# Substitutions in a minibinder against a Crossiella GPP34 family phosphoprotein

The target was a GPP34 family phosphoprotein from Crossiella, or possibly one domain of it.

Target sequence: MPMNDAPSALVDDFALLLLTEDGQFATRRSLDGLFAVALLIELAQLERLELFGDDNRLFVSDDSDTGVPALNEALATLEEHKGSVIKEAIARLSTGQKDRVLGRLVAEGALESRTERRRLVFTNTTWHLVDTARRNKIHADIKAVLFGAEDPAEQDELIVGLLSAAALVKIVAGRSKTAKQIAEKLWERYPVAGVVIDLGVQGVPEGIIPPI

Starting binder sequence: GREKILKKFYEFFLDQYKKNGGKIGKKSLEIFYLQMEERFEKFSKSPIAQKYWNKFLKLYNKIKKALE

Structure prediction before any mutation:
């Protein structure tokens, strides 16, 4: 497989971080919704978005080709629904987003999917890591941010902010209070992406929270 | 392209103002003003930004006077 020299998408890195050994993902929140938030975060990072009004209405400020089809599709959706509140923008981006992100990662050779029939009617799909080097690098980079690395990459800080807002810092740093504290305020450094993280995750459905 | 954000903001503001029956609270009006002013300062040499800033100021001043 040809190696991809381009920086990986924020949403793809986030998805690989959440993958568990049993082929599922380390969250009860909607993956469609969380992946939509991750797309918005990356578009904000790329300075493609603006907020307007006292209720943070979302606008596309630059719709030029990003070089990334998934981001171009997200921009088109946001332009079609310009002036939406962040929750509505996430809802618009959420439909089918889990399948698009995971399907792309399977197509790229990072993951493989397995579908098995559980009982006569039900199927169960699990995803299994193939590109271990890619996931290990992402994990190490995020861990470095959580343990206070100087001048981390902006994308890694934003992933940490998203993990914090979603109560998922533990998947990288366990019960470390220092890591949670480092992560807690990172999104405040980012005027648009931070608002997306803070308000966007609140809009993503969450099931019963298991005891940890 | 980014200077066109003032056009998008003005059009959104005008549309919301009309849909709300020509009413807006003082605090909301000032938030819109500050956000428009900030973007205009970034693009103040752009004719598109100048056009929509002037359109916004005209409407803003009319509304501000009506709220006195």
């Amino acid at each position: 497989m040809p190696m991809n020299d381009a920086p990986s998408a924020l949403v793809d890195d986030f998805a690989l971080l959440l993958l568990t050994e049993d082929g599922q993902f380390a969250t009860r929140r909607s993956l469609d919704g969380l992946f939509a938030v991750a797309l918005l975060i990356e578009l904000a990072q790329l300075e493609r978005l603006e907020l307007f009004g006292d209720d943070n209405r979302l606008f596309v400020s630059d719709d030029s080709d990003t070089g990334v089809p998934a981001l171009n599709e997200a921009l088109a959706t946001l332009e079609e629904h310009k002036g939406s509140v962040i929750k509505e923008a996430i809802a618009r981006l959420s439909t089918g987003q889990k399948d698009r992100v995971l399907g792309r990662l399977v197509a790229e050779g990072a993951l493989e999917s397995r579908t098995e029939r559980r009982r006569l009617v039900f199927t169960n799909t699990t995803w299994h890591l193939v590109d271990t080097a890619r996931r290990n690098k992402i994990h190490a980079d995020i861990k470095a941010v959580l343990f206070g690395a100087e001048d981390p990459a902006e994308q890694d800080e934003l992933i940490v902010g998203l993990l914090s807002a979603a109560a998922l810092v533990k998947i990288v740093a366990g019960r470390s209070k220092t890591a949670k504290q480092i992560a807690e305020k990172l999104w405040e450094r980012y005027p648009v992406a931070g608002v997306v993280i803070d308000l966007g995750v609140q809009g993503v459905p969450e099931g019963i929270i298991p005891p940890i | 392209g980014r200077e066109k954000i003032l056009k998008k903001f003005y059009e959104f503001f005008l549309d919301q103002y009309k849909k709300n029956g020509g009413k807006i609270g003082k605090k909301s009006l000032e938030i819109f003003y500050l956000q428009m002013e900030e973007r205009f300062e970034k693009f103040s040499k752009s004719p598109i930004a100048q056009k929509y800033w002037n359109k916004f100021l005209k409407l803003y001043n009319k509304i501000k006077k009506a709220l006195e």

All structures and binding effects described here were computed rather than measured, and they may be mistaken.

## F9W

The candidate carrying F9W, in the binder's first helix, scored far below the starting design. F9 had rested against target E50, F52 and F59, whereas the tryptophan variant could not be placed reliably on the target. The larger indole ring may not have fitted among these strand residues.

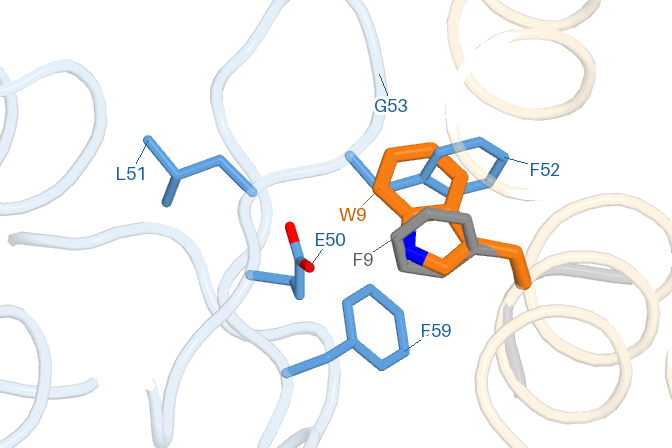
F9W laid onto the earlier pose near target E50, F52 and F59, with the old side chain gray, the new one orange and target residues blue. Throughout, dashed lines are the polar contacts of just the one model drawn; a bond that most other predictions lack is treated as absent in the text.

## R2K

R2K, also in the first helix, left predicted affinity essentially unchanged. Arginine had formed salt bridges with target E47 and D62 and a hydrogen bond to the E47 backbone. Lysine kept both polar links to E47 and still touched D62, though without that salt bridge. Either cation appeared to suit these acidic loops, and R2 was retained.

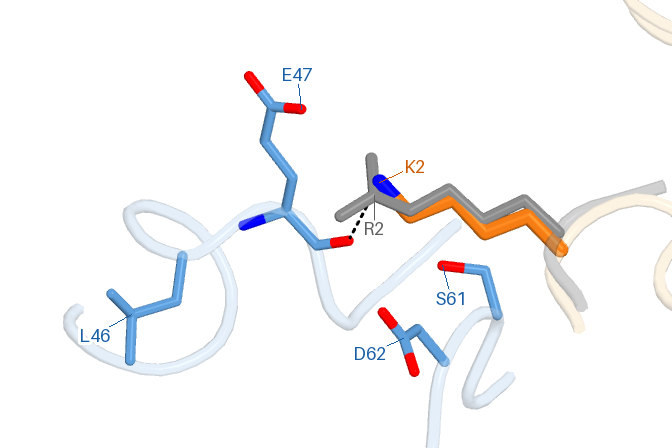
R2K beside target L46, E47, S61 and D62.

## S28T

With S28T in the binder's second helix, predicted affinity increased. Threonine preserved the serine's hydrogen bond to target D54 and added close contact with that residue, plausibly through its extra methyl group. The gain came although binder R39 lost its hydrogen bond to the backbone of target L51. This candidate became the running best.

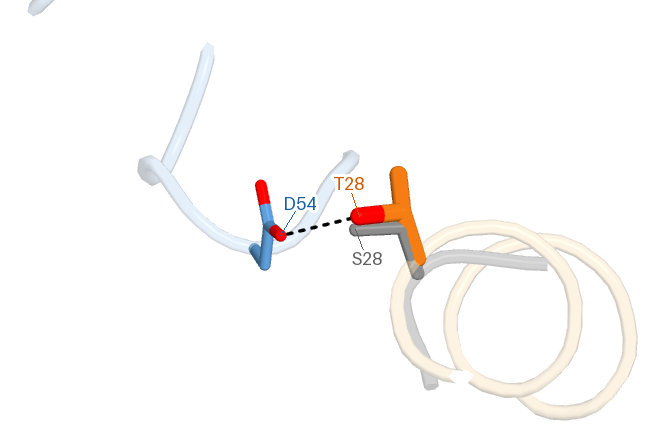
S28T beside target D54.

## L34E

The predicted effect of L34E, in the second helix, was strongly negative, and it was discarded. Neither residue touched the target consistently, so the contacts did not explain the loss. Glutamate may have disturbed the binder's own packing or added unwelcome charge near an acidic surface.

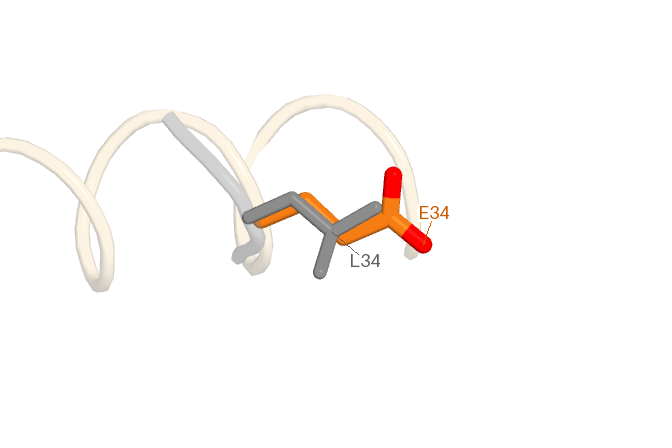
L34E, with no target residue close enough to be drawn.

## Q35Y and M36E

Together, Q35Y and M36E were computed to be highly unfavorable. Both original second-helix residues had lain against target F52, and Q35 had also hydrogen-bonded to the backbone of target G53. The candidate had no dependable bound arrangement. Losing that bond or placing a carboxylate beside an aromatic ring could each have been costly, but their effects were not separated.

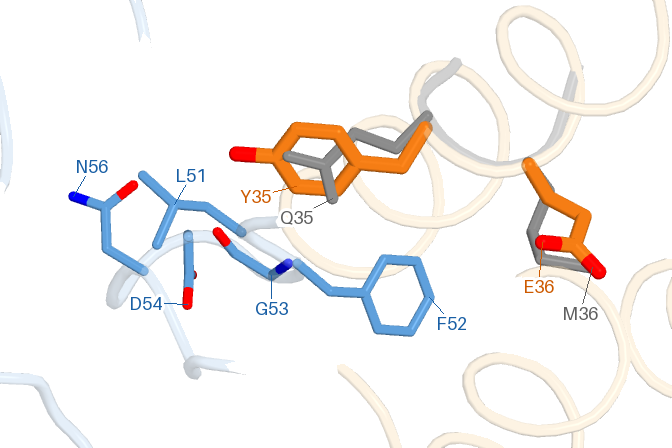
Q35Y and M36E laid onto the earlier pose near target L51, F52, G53 and D54.

## F12Y and T28S

A candidate combining F12Y with T28S scored far below the running best. In the first helix, Y12 kept the phenylalanine's contacts with target F52, R57 and F59 and gained a hydrogen bond to R57, but no longer touched G83. S28 retained only its hydrogen bond to target D54. Elsewhere, binder R39 regained its bond to target L51, and binder I31 lost contact with target G53.

The new hydroxyl may have fitted poorly, but T28S also reversed an earlier gain, so the loss could not be assigned to F12Y alone. Neither was kept.

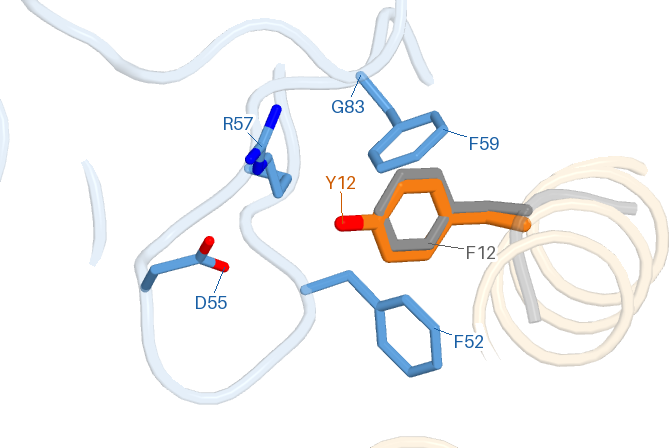
F12Y near target F52, R57, F59 and G83.

## I31R

Predicted affinity decreased with I31R in the second helix. Isoleucine had lain against G53 and D54 in a target loop. Arginine stayed against D54 and formed a salt bridge with it, but lost G53. A close fit to the loop apparently mattered more than an exposed ion pair, and I31 remained.

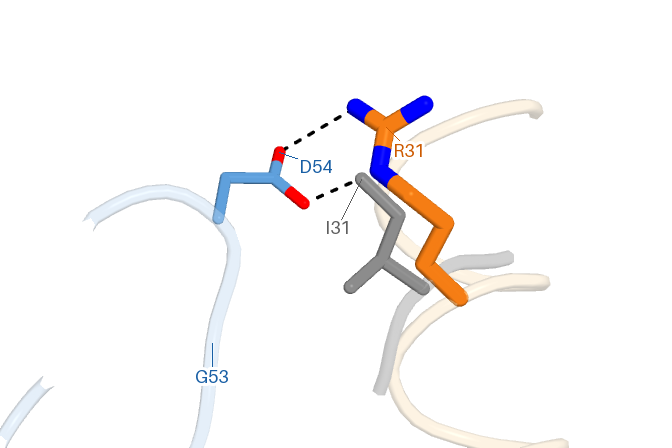
I31R beside target G53 and D54.

## K8R

K8R, in the first helix, was computed to be strongly unfavorable. Lysine had lain along target F59, hydrogen-bonded to the V60 backbone and formed a salt bridge with E79. Although arginine preserved the charge, its binding mode was uncertain. The broad guanidinium group may have been unable to satisfy the same partners as the compact amine.

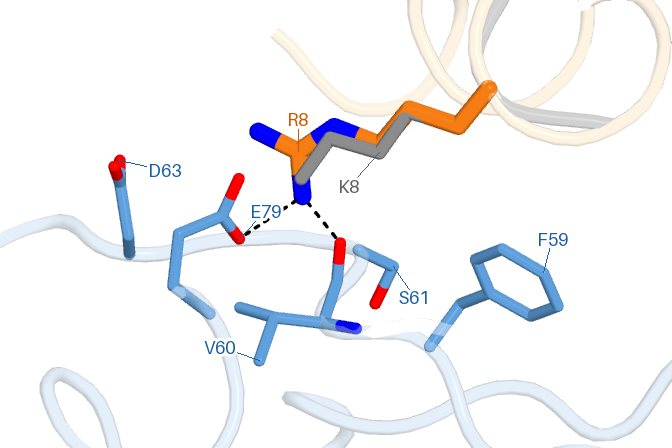
K8R near target F59, V60 and E79.

## F9L

The F9L candidate scored far below the running best. The phenylalanine's contacts with target E50, F52 and F59 gave way to an unreliable model of the complex. Since both smaller leucine and larger tryptophan fared badly, this site seemed to require the size and flat shape of a phenyl ring, beyond hydrophobicity alone.

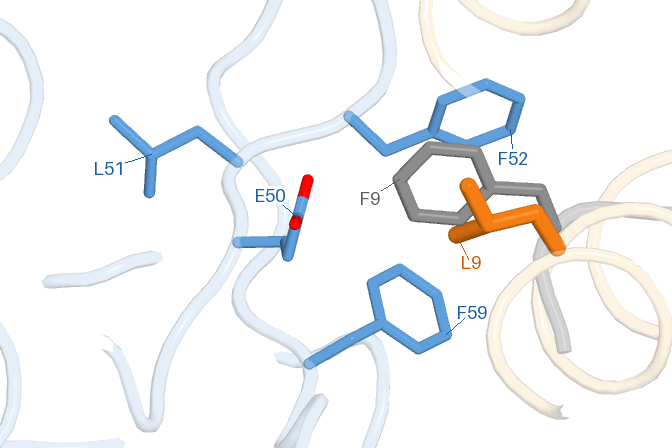
F9L near target E50, L51, F52 and F59.

## T28K and E30N

The predicted effect of T28K with E30N was positive, and the pair entered the running best. K28 touched target D54 but lacked the threonine's hydrogen bond and showed no salt bridge. Binder position 30, also in the second helix, made no lasting target contact as either residue.

The contacts therefore gave no clear explanation. Both substitutions made the binder more positive, which may have suited the acidic site, but neither could be credited individually.

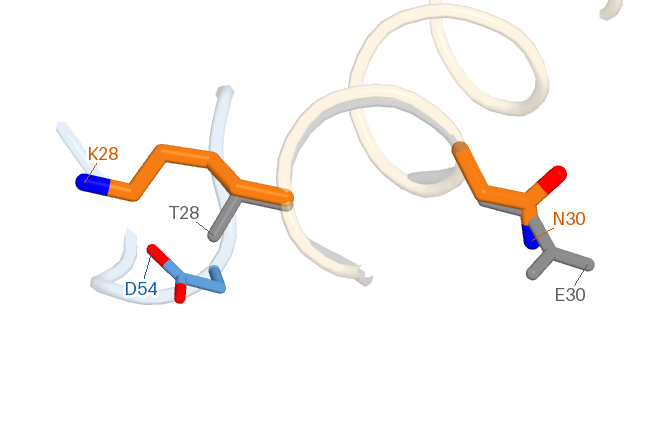
T28K and E30N, with target D54.

## M36L

M36L lowered predicted affinity and was not kept. Methionine and leucine both touched target F52, so the contacts alone did not account for the difference. The flexible, unbranched methionine may have conformed better to the aromatic ring.

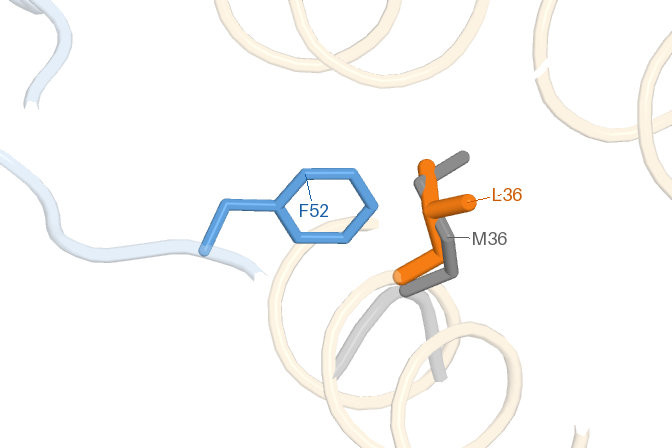
M36L beside target F52.

## I31T

The I31T candidate scored about level with the running best, which kept I31. Threonine preserved contact with both target G53 and D54. Set against the arginine result, this suggested that a compact, beta-branched side chain suited the loop whether or not it was polar.

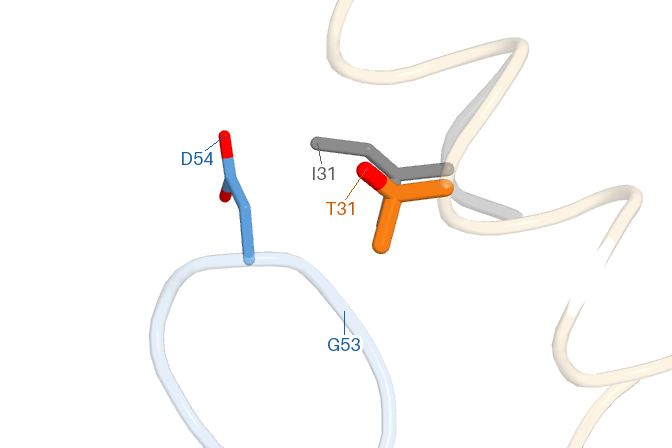
I31T beside target G53 and D54.

## F32Y

F32Y, in the second helix, was computed to be favorable and was carried into the running best. Tyrosine lay against target F52 and G53, as phenylalanine had. No new hydrogen bond to the target appeared, leaving the gain unexplained by the contacts. The hydroxyl may have suited a partly exposed position while the ring maintained its fit.

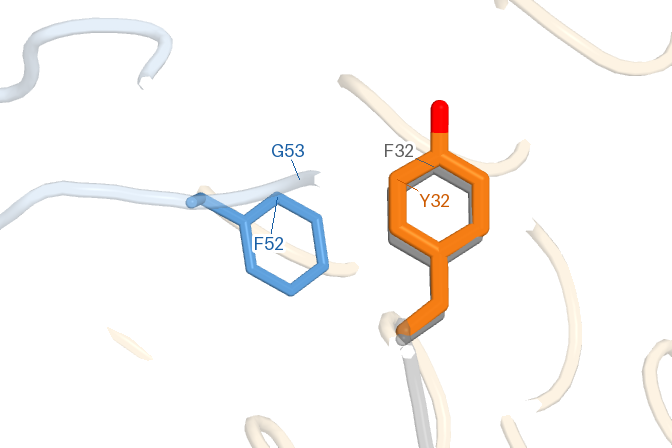
F32Y beside target F52 and G53.

## F12I

Predicted affinity decreased sharply with F12I. The phenylalanine had reached target F52, R57, F59 and G83, whereas the isoleucine variant could not be positioned with confidence. A shorter, branched side chain probably could not span this patch. With the tyrosine candidate also scoring poorly, an unsubstituted phenyl ring remained the best-supported choice.

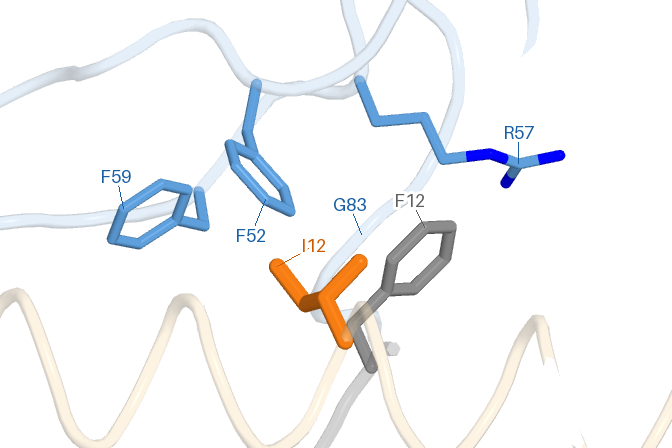
F12I near target F52, R57, F59 and G83.

## R2L

The predicted effect of R2L was negative, so arginine stayed. Leucine touched target S61 and D62 but gave up the salt bridges to E47 and D62 and the hydrogen bond to the E47 backbone. Given that lysine had been tolerated, a positively charged hydrogen-bond donor appeared to be the useful feature here.

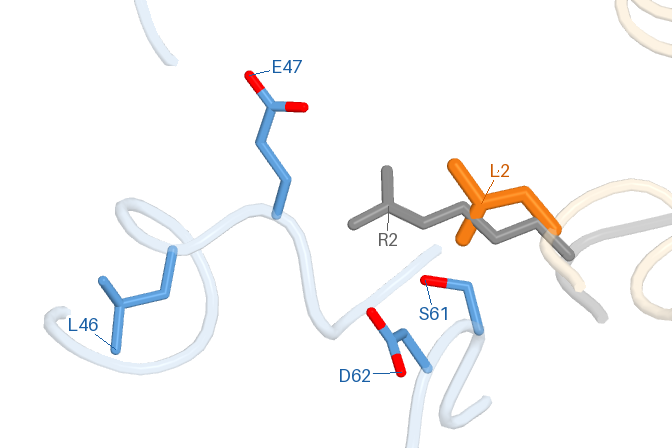
R2L near target L46, E47, S61 and D62.

## I31T in the Y32 background

Applied to the running best that now carried Y32, I31T had a roughly neutral predicted effect. Threonine again maintained the isoleucine's contacts with target G53 and D54. Binder K28 exchanged its packing against D54 for a salt bridge, with no evident net benefit, and I31 was retained.

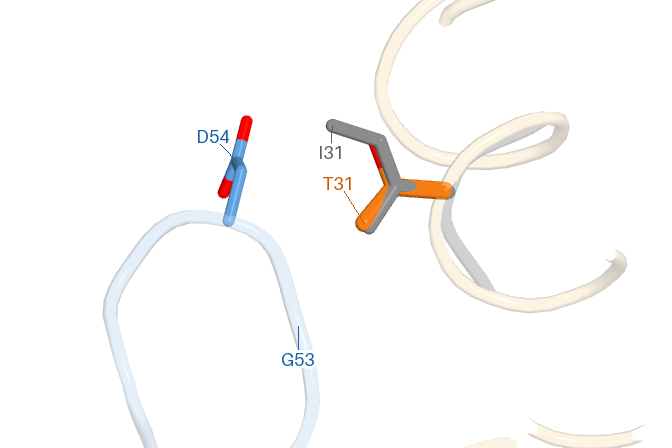
I31T with target G53 and D54.

## Q35I

The Q35I candidate scored far below the running best and yielded no trustworthy bound structure. Glutamine had combined contact with target F52 and a hydrogen bond to the G53 backbone, which an isoleucine side chain cannot make. The loss implicated that bond, consistent with the earlier candidate containing Q35Y, although beta-branching may also have strained the helix.

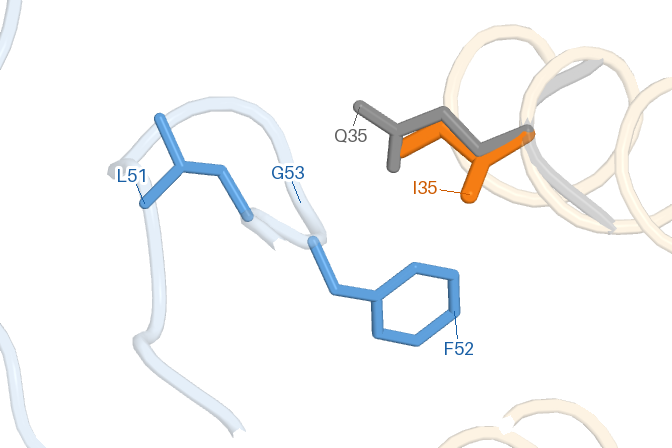
Q35I laid onto the earlier pose near target L51, F52 and G53.

## The overall best design

The best design differed from the start by S28K (reached through threonine), E30N and F32Y. It scored far above the starting design, and its interface was predicted with confidence.

Final binder sequence: GREKILKKFYEFFLDQYKKNGGKIGKKKLNIYYLQMEERFEKFSKSPIAQKYWNKFLKLYNKIKKALE

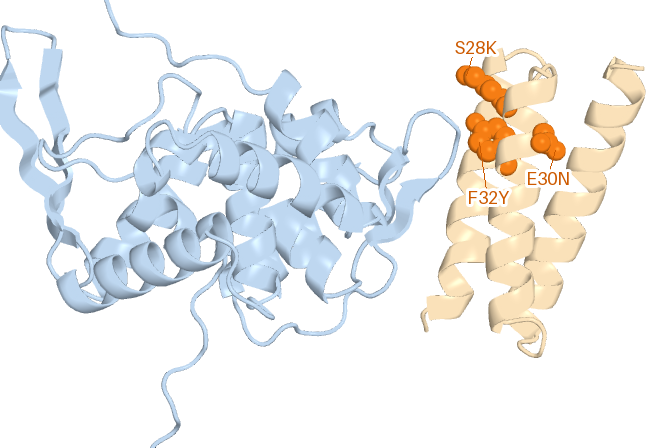
The whole final complex, with the target pale blue, the binder pale orange and side chains that differ from the start as orange spheres.

## What the predictions favor

The predictions favored a closely fitted cover for the target's aromatic strand residues, F52 and F59, with phenylalanine at binder positions 9 and 12. Tyrosine at 32 and methionine at 36 were preferred against F52. Glutamine at 35 touched the same ring while bonding to the target's G53 backbone.

Around this center, the acidic target residues were best matched by lysine specifically at binder position 8, facing E79, and arginine or lysine at 2, facing E47 and D62. Binder I5 and R39 contacted target E50 but were never varied. The target's G53–D54 loop suited isoleucine or threonine at binder position 31, while K28 beside it was favored in combination with N30.

The predictions argued against resizing the binder's rings at 9 and 12, replacing K8 or Q35, and placing leucine at 2 or 36. They also disfavored glutamate at 34, despite its lack of target contact, and trading a close fit at 31 for a salt bridge.